The starting design is an antibody Fv, modelled against a bacterial PRC-barrel domain-containing protein.

Target: MRFCEFQDKEVINACDCCKLGYVVDLIIDECSGCIEAVIVPKCGKFCGLFSDGSEYVIPFKCIKRIGPDIILVEIHEER

Starting design: VH: QVQLQQSGPELVKPGASVKISCKASGYTFTDNAYNWVKQRPGQGLEWIGRINPKNGNINYSEKFKGKATLTADKSSSTAYMHLSSLTSVDSAVYFCARDLVPRGPGIRMGYWGQGTSVTVSS VL: DILLTQSPAILSVSPGERVSLSCRASQSVGFLLHWYQQRTNGSPRPLIKYKSILVSGIPSRFSGSGSGTDFTLNINSVESEDIADYFCQQGDEYPLTFGAGTKLELK

Structure prediction before any mutation:
């Protein structure tokens, strides 16, 4: 799967069915080359222009399913 | 743009209390949590606690339980920290800082207030 | 509590030099290590997020690396405006903790 295809999938949180948005960035372990997490920006009312820089950081292990149109993740309320 | 405006300097006597305010503007107050951080002169940063105004959850550092009480007022978009029974070790600059991670692992403080100086005179 | 140990405590350099600041955690924090810059009488300014990602608006001469317990902040070519204290912060578990900082000075 190409990263551009991955970025076109909507991220949905299984815990509350919220739509989180789309992946824009990755955190990579430099030693192993493995993906540690994906970053999904939290869009404001006018996405990109009015964002306060808030973002979801989703550990790769929290991705439960990668479907044709969605990425299903499991993120609980804050600890 | 997000701004955090803190209340002004406090000069108080030992045993007194103080309530520091942190008014948020620019974006929705309840979308993110707010941290409080202590810095004594020439010293590092100490995390005091964190309040989520959306659900009211509060986490305190064990060192500051009984010293600090965190509250938030949604109607005024203001976070508060009440410090009680002040002594000389409480003299510091206190910062409020807004999270940029609404949920999930990790806490990162993206926006910081200008700081509030508290001086406890003998 | 997770202890963050920063070294050196004070670093004196000439303009244009490359510097490296160390932050070591007493246990793994994964990628949840952040860096802040604080100028005299200023508020902390976010610099690097998630060990290696540059915060928007931060000059490209700053970079971060590391993993788990060992983290490094690099300044490729120090400028006079970089004179400040630099702190690392872990966001992995409560209580949140900061390193004691590295003070960067120009010679």
């Amino acid at each position: 799967m190409r990263f551009c295809e991955f970025q076109d999938k909507e991220v949905i949180n299984a815990c509350d069915c919220c739509k989180l948005g789309y992946v824009v960035d990755l955190i990579i372990d430099e030693c192993s080359g493995c993906i540690e997490a994906v970053i999904v920006p939290k869009c404001g009312k006018f996405c990109g222009l009015f964002s306060d820089g808030s973002e979801y950081v989703i550990p790769f292990k929290c991705i439960k399913r990668i479907g044709p149109d969605i990425i299903l993740v499991e993120i609980h309320e804050e600890r | 743009q997000v701004q955090l405006q803190q209340s002004g300097p406090e000069l108080v006597k030992p045993g007194a209390s103080v309530k520091i305010s942190c008014k948020a503007s620019g974006y929705t107050f309840t979308d993110n949590a707010y941290n409080w951080v202590k810095q004594r002169p020439g010293q590092g940063l100490e995390w005091i606690g964190r309040i989520n105004p959306k659900n009211g959850n509060i986490n305190y550092s064990e060192k500051f339980k009984g010293k600090a009480t965190l509250t938030a007022d949604k109607s005024s978009s203001t976070a508060y920290m009440h410090l009680s029974s002040l002594t000389s070790v409480d003299s510091a600059v206190y910062f409020c800082a807004r999270d940029l991670v609404p949920r999930g692992p990790g806490i990162r403080m993206g926006y910081w207030g200008q700081g509030t100086s508290v001086t406890v005179s003998s | 509590d997770i202890l963050l140990t920063q070294s050196p405590a004070i670093l004196s350099v000439s303009p244009g030099e490359r510097v490296s600041l160390s932050c070591r955690a007493s246990q793994s924090v994964g990628f949840l290590l952040h860096w802040y810059q604080q100028r005299t009488n200023g508020s902390p300014r976010p610099l690097i997020k998630y060990k290696s990602i540059l915060v928007s608006g931060i000059p490209s001469r700053f970079s971060g690396s590391g993993s788990g317990t060992d983290f490094t902040l690099n300044i490729n070519s120090v400028e006079s405006e970089d004179i400040a204290d630099y702190f690392c912060q872990q966001g992995d578990e409560y209580p949140l903790t900061f390193g004691a900082g590295t003070k960067l000075e120009l010679k």

All structures and binding outcomes here come from prediction, not measurement. Numbering runs sequentially along each chain, without an antibody numbering scheme.

Heavy-chain CDR-H3 lies along the target from Asp52 to Pro59, with salt bridges to the target's Asp16, Asp52 and Glu55. CDR-H2 reaches the target's Glu78, while the light chain covers a hydrophobic patch formed by the target's Ile27, Ala37, Ile39 and Val57.

Light-chain K51E replaces a CDR-L2 lysine that forms a salt bridge with the target's Glu36 and hydrogen-bonds to its Ile28 backbone. The prediction: probably a worse binder. No reliable pose emerges, plausibly because the edit sets one carboxylate against another.

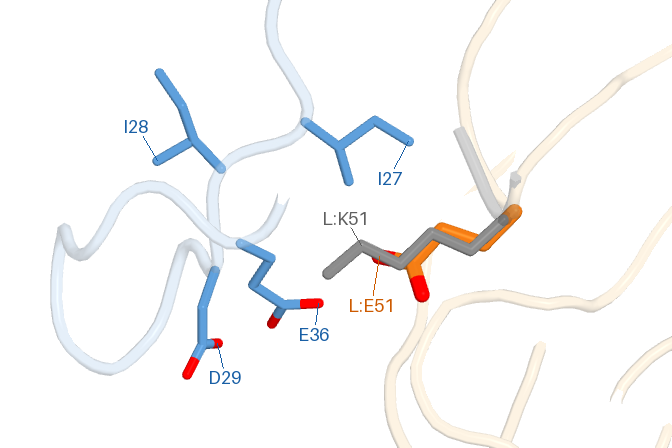
Light-chain K51E near the target's Ile28, Asp29 and Glu36, with the old side chain gray, the new one orange and target residues blue. These views use one predicted model apiece and draw its polar contacts as dashes; the text goes by what most predictions agree on, which may be fewer bonds.

Heavy-chain V101N changes a CDR-H3 valine that only grazes the target's Glu55. The variant is predicted to bind about as tightly as the running best. The Asn101 backbone hydrogen-bonds to the target's Arg79, but heavy-chain Tyr27 loses contacts with the target's Phe50 and Ser51, so gains and losses may cancel.

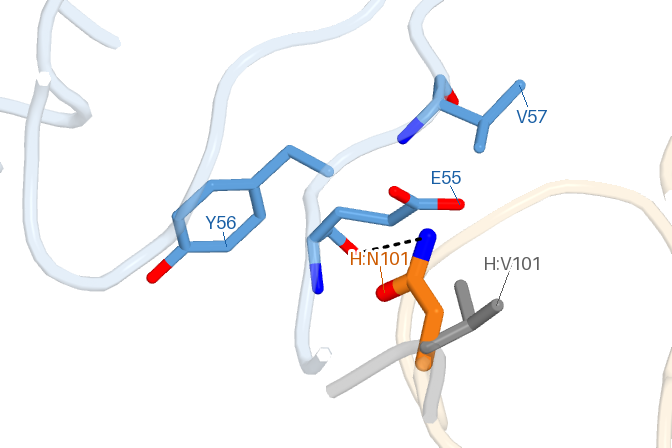
Heavy-chain V101N beside the target's Glu55, Tyr56 and Val57.

Light-chain Y50M replaces the CDR-L2 tyrosine resting on the target's Ile27, Ile39 and Val57. This makes for a much worse predicted binder, with no dependable pose. Methionine is hydrophobic too, but its flexible chain probably cannot cover the patch as a flat ring does.

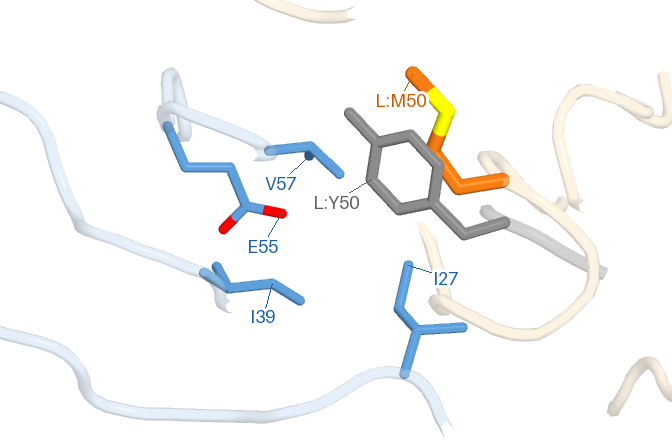
Light-chain Y50M with the target's Ile27, Ile39, Glu55 and Val57.

Heavy-chain N59E adds an acid in CDR-H2, where asparagine brushes the target's Arg79. The computed change is probably neutral. Glu59 finds no lasting partner, suggesting that it is poorly placed to pair with the arginine.

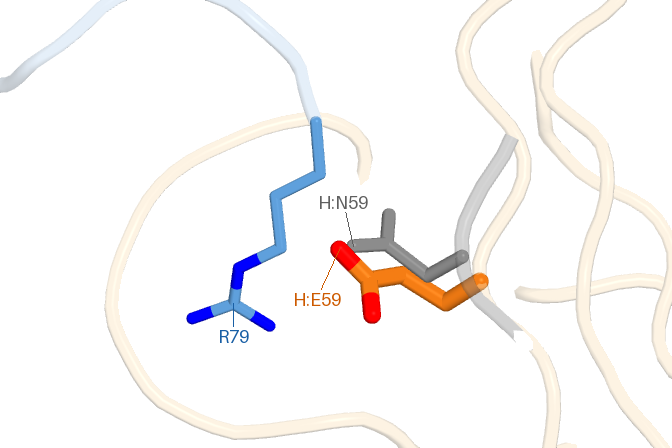
Heavy-chain N59E and the target's Arg79.

Light-chain G91Y puts a ring on a CDR-L3 glycine at the fringe of the target's Arg79. Predicted binding is far weaker, and the complex has no trustworthy pose. Tyrosine may crowd the neighbouring binder loops, though no contacts are available to confirm this.

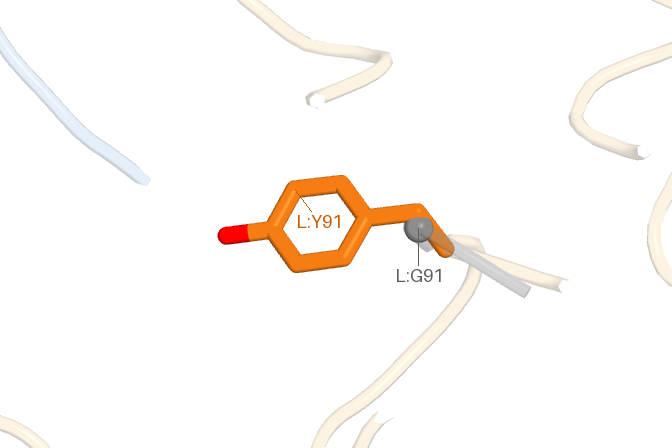
Light-chain G91Y, with no target residue close enough to draw.

Heavy-chain G104A and light-chain G91A come together, the first in CDR-H3 skimming the target's Ile75 and His76, the second again near its Arg79. The pair makes for an essentially unchanged binder in the model. Both alanines touch the target only faintly, so there seems to be room for methyl groups but little to gain.

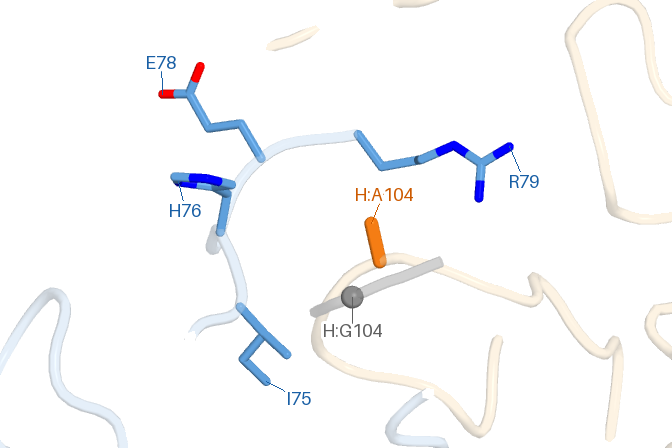
Heavy-chain G104A near the target's Ile75, His76, Glu78 and Arg79.

Heavy-chain G106F enlarges another CDR-H3 glycine, this one in marginal contact with the target's Arg79. The predicted effect is roughly neutral. Phe106 settles against the target's Val57 and Pro59, a gain perhaps offset as heavy-chain Tyr27 loosens from the target's Phe50 and Ser51.

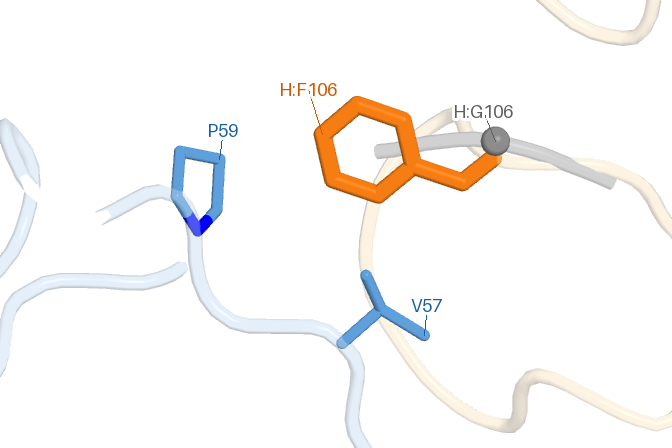
Heavy-chain G106F with the target's Val57 and Pro59.

Heavy-chain P102K replaces a CDR-H3 proline lying against the target's Ser54 and Tyr56. The variant is expected to bind more tightly and becomes the running best. Lys102 keeps the Tyr56 contact, forms a salt bridge with the target's Glu78 and makes a backbone hydrogen bond with its Glu55. Proline has no amide hydrogen to donate, so freeing the backbone may be what helps, despite the like charge of the target's Lys42 nearby.

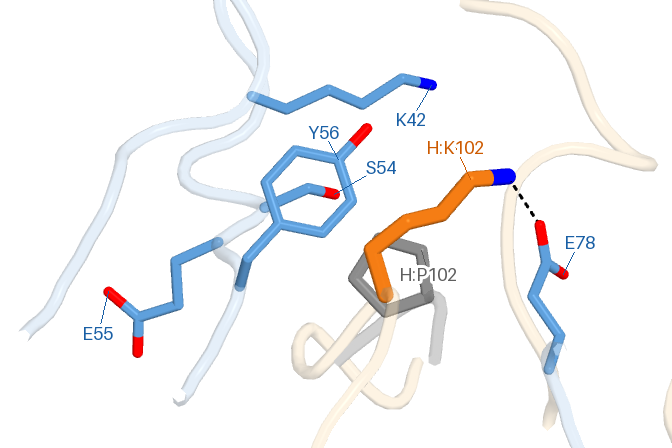
Heavy-chain P102K among the target's Lys42, Ser54, Glu55, Tyr56 and Glu78.

Light-chain Y50S shortens the tyrosine on the hydrophobic patch, which now also hydrogen-bonds to the target's Glu55. The result is a far poorer predicted binder. Ser50 reaches only the target's Ile27. Taken with the methionine variant, this suggests that the patch needs the breadth of the ring, and that a hydroxyl alone is no substitute.

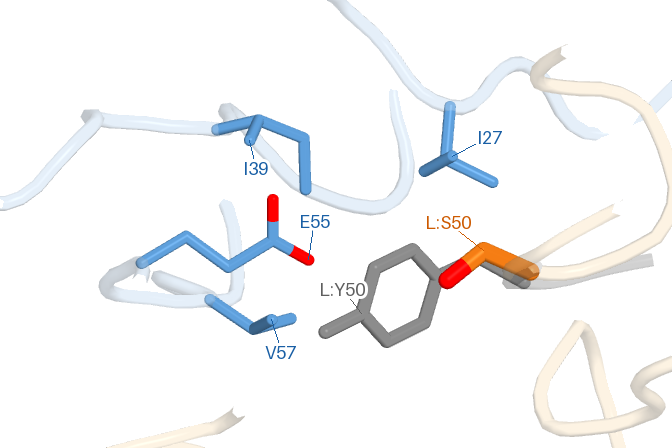
Light-chain Y50S with the target's Ile27, Ile39, Glu55 and Val57.

Heavy-chain G106W revisits a glycine whose backbone now hydrogen-bonds to the target's Arg79. The prediction: probably a much worse binder. Trp106 meets the target's Val57 and Pro59, as phenylalanine did, but the backbone bond disappears and CDR-H2 loses contacts with the target's Glu78 and Arg79. Either the larger ring or the changed background could explain why phenylalanine was tolerated and tryptophan is not.

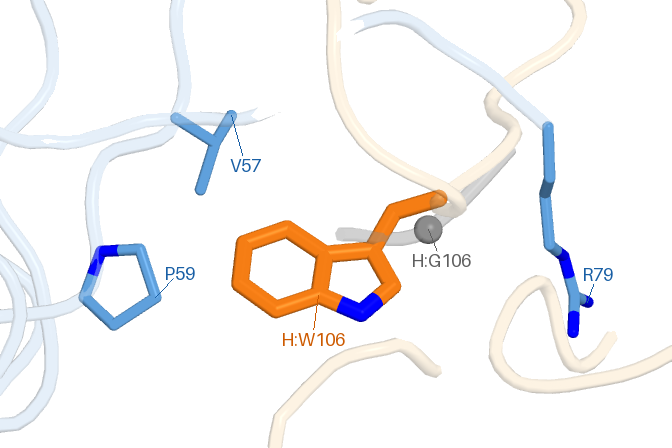
Heavy-chain G106W near the target's Val57, Pro59 and Arg79.

Heavy-chain Y111G removes a tyrosine at the base of CDR-H3 that leans on the target's Asp52 and hydrogen-bonds to its backbone. Modelled binding is tighter, and the edit is carried forward. Gly111 makes no stable target contact, and heavy-chain Lys102 is no longer close to the target's Lys42. The loop may settle more comfortably, but the contacts do not fully explain the gain.

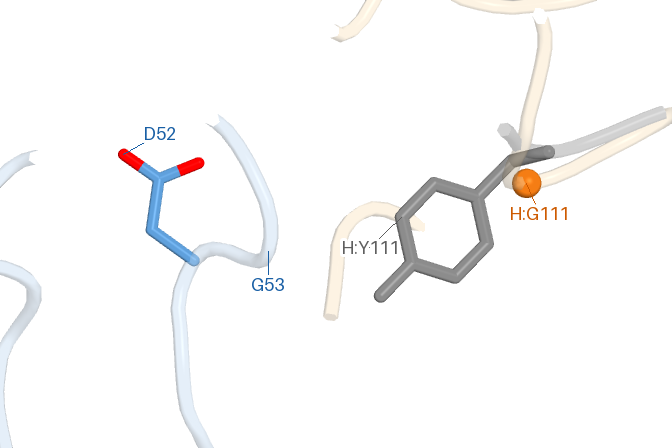
Heavy-chain Y111G beside the target's Asp52 and Gly53.

Heavy-chain N32D acidifies a CDR-H1 asparagine that now only brushes the target's Ser54. This makes for a worse predicted binder. The pose shifts, Asp32 has no regular partner, and neighbouring heavy-chain Asp31 loses its salt bridge with the target's Lys42. Extra negative charge may be unwelcome against this largely acidic site.

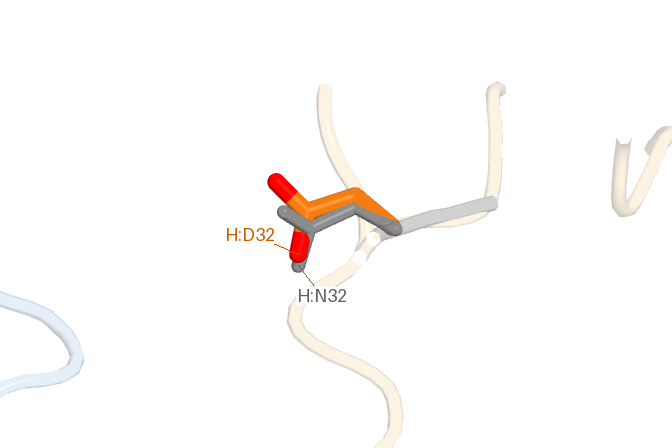
Heavy-chain N32D with the old binder laid onto the new pose and no target residue close enough to draw.

Heavy-chain L100G strips the side chain from a CDR-H3 leucine that bonds backbone to backbone with the target's Glu55. The computed verdict is a worse binder. The bond is lost and the pose moves. Glycine could in principle make the same bond, so leucine probably helps hold the backbone in position.

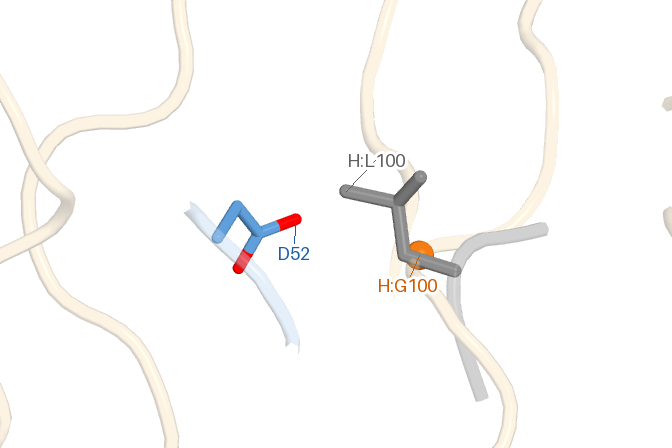
Heavy-chain L100G near the target's Asp52, with the old binder laid onto the new pose.

Heavy-chain K102L is paired with light-chain I53K. The outgoing lysine contacts the target's Lys42, Glu55, Tyr56 and Glu78, while the CDR-L2 isoleucine rests on its Asp25 and Ile27. Together the edits are predicted to tighten binding, and both join the running best. Leu102 gives up the Glu78 salt bridge but keeps the Glu55 backbone bond and nestles against the target's Lys42, Ser54 and Tyr56. Lys53 retains the old packing, adding a salt bridge to the target's Asp25 and a hydrogen bond to its Leu26 backbone. Either edit, or both, could account for the gain.

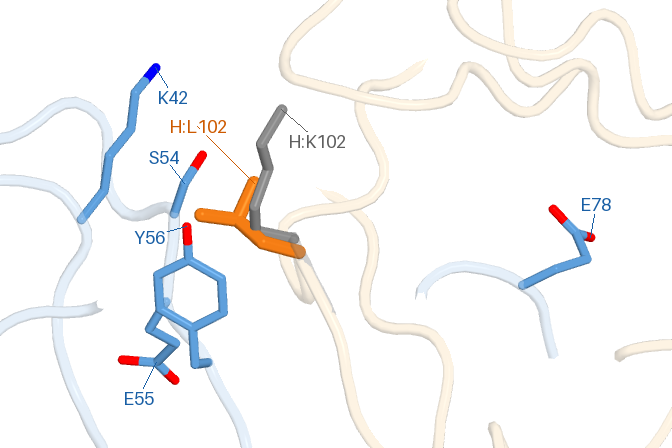
Heavy-chain K102L among the target's Lys42, Ser54, Glu55, Tyr56 and Glu78.

Light-chain Y94L replaces a CDR-L3 tyrosine now only lightly touching the target's Arg79. The modelled binder is about unchanged, and the edit is not kept. Leu94 holds no target contact, so the ring was probably contributing little.

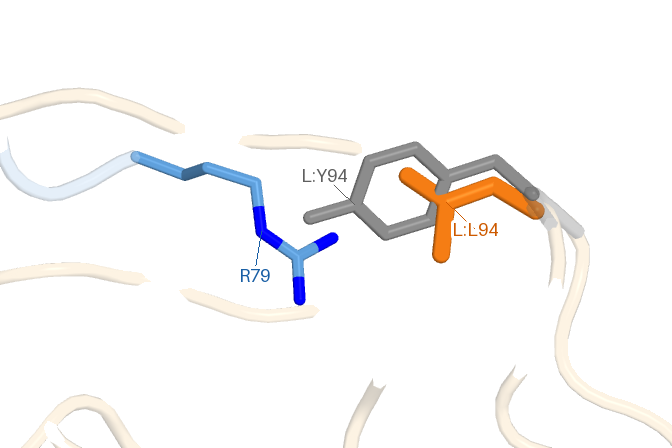
Light-chain Y94L and the target's Arg79.

Heavy-chain R98K and D99H alter adjacent CDR-H3 residues. Arg98 forms a salt bridge with the target's Asp52 and hydrogen-bonds to its Asp52 backbone and Ser54, while Asp99 pairs with the target's Arg79. The prediction: probably a far worse binder. The pose shifts, Lys98 disengages, and His99 merely grazes the target's Glu78. Lysine lacks arginine's fan of hydrogen-bond donors and histidine lacks the negative charge, but their effects cannot be separated here.

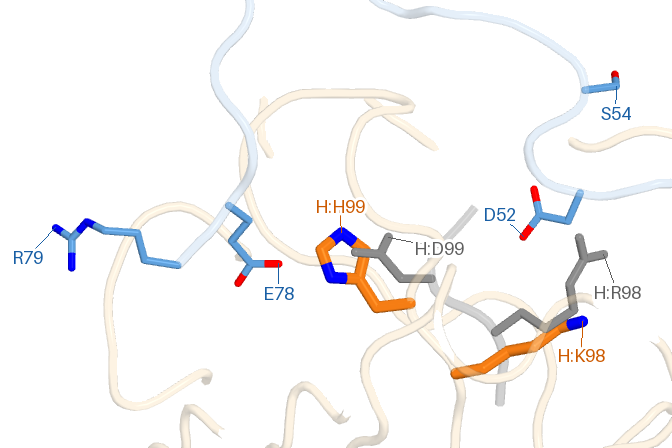
Heavy-chain R98K and D99H with the target's Asp52, Ser54, Glu78 and Arg79.

The best design overall carries heavy-chain P102L and Y111G with light-chain I53K. It has a confidently modelled interface and is predicted to bind far better than the start.

Final design: VH: QVQLQQSGPELVKPGASVKISCKASGYTFTDNAYNWVKQRPGQGLEWIGRINPKNGNINYSEKFKGKATLTADKSSSTAYMHLSSLTSVDSAVYFCARDLVLRGPGIRMGGWGQGTSVTVSS VL: DILLTQSPAILSVSPGERVSLSCRASQSVGFLLHWYQQRTNGSPRPLIKYKSKLVSGIPSRFSGSGSGTDFTLNINSVESEDIADYFCQQGDEYPLTFGAGTKLELK

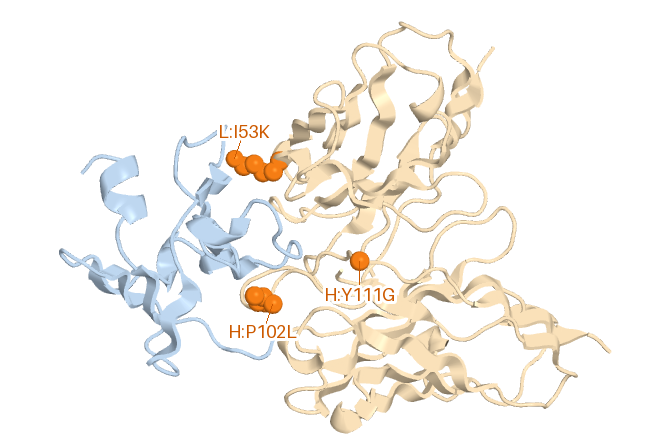
The final complex, with the target pale blue, the binder pale orange and side chains that differ from the start as orange spheres.

The predictions favor a binder that pairs its CDR-H3 backbone with the target's Glu55 to Val57 strand and covers the adjoining hydrophobic patch. That means keeping heavy-chain Leu100, a long side chain such as leucine or lysine in place of proline at heavy-chain 102, and tyrosine at light-chain 50 over the target's Ile27, Ile39 and Val57. Glycine is preferred to tyrosine at heavy-chain 111.

Around this core, the favored design answers charge with opposite charge. Heavy-chain Arg98, Arg103 and Arg108 meet the target's Asp52, Asp16 and Glu55, light-chain Lys53 meets its Asp25, and heavy-chain Asp31 and Asp99 meet its Lys42 and Arg79. The predictions argue against acids at light-chain 51 or heavy-chain 32, tyrosine at light-chain 91, tryptophan at heavy-chain 106, and replacing heavy-chain Arg98 and Asp99 together.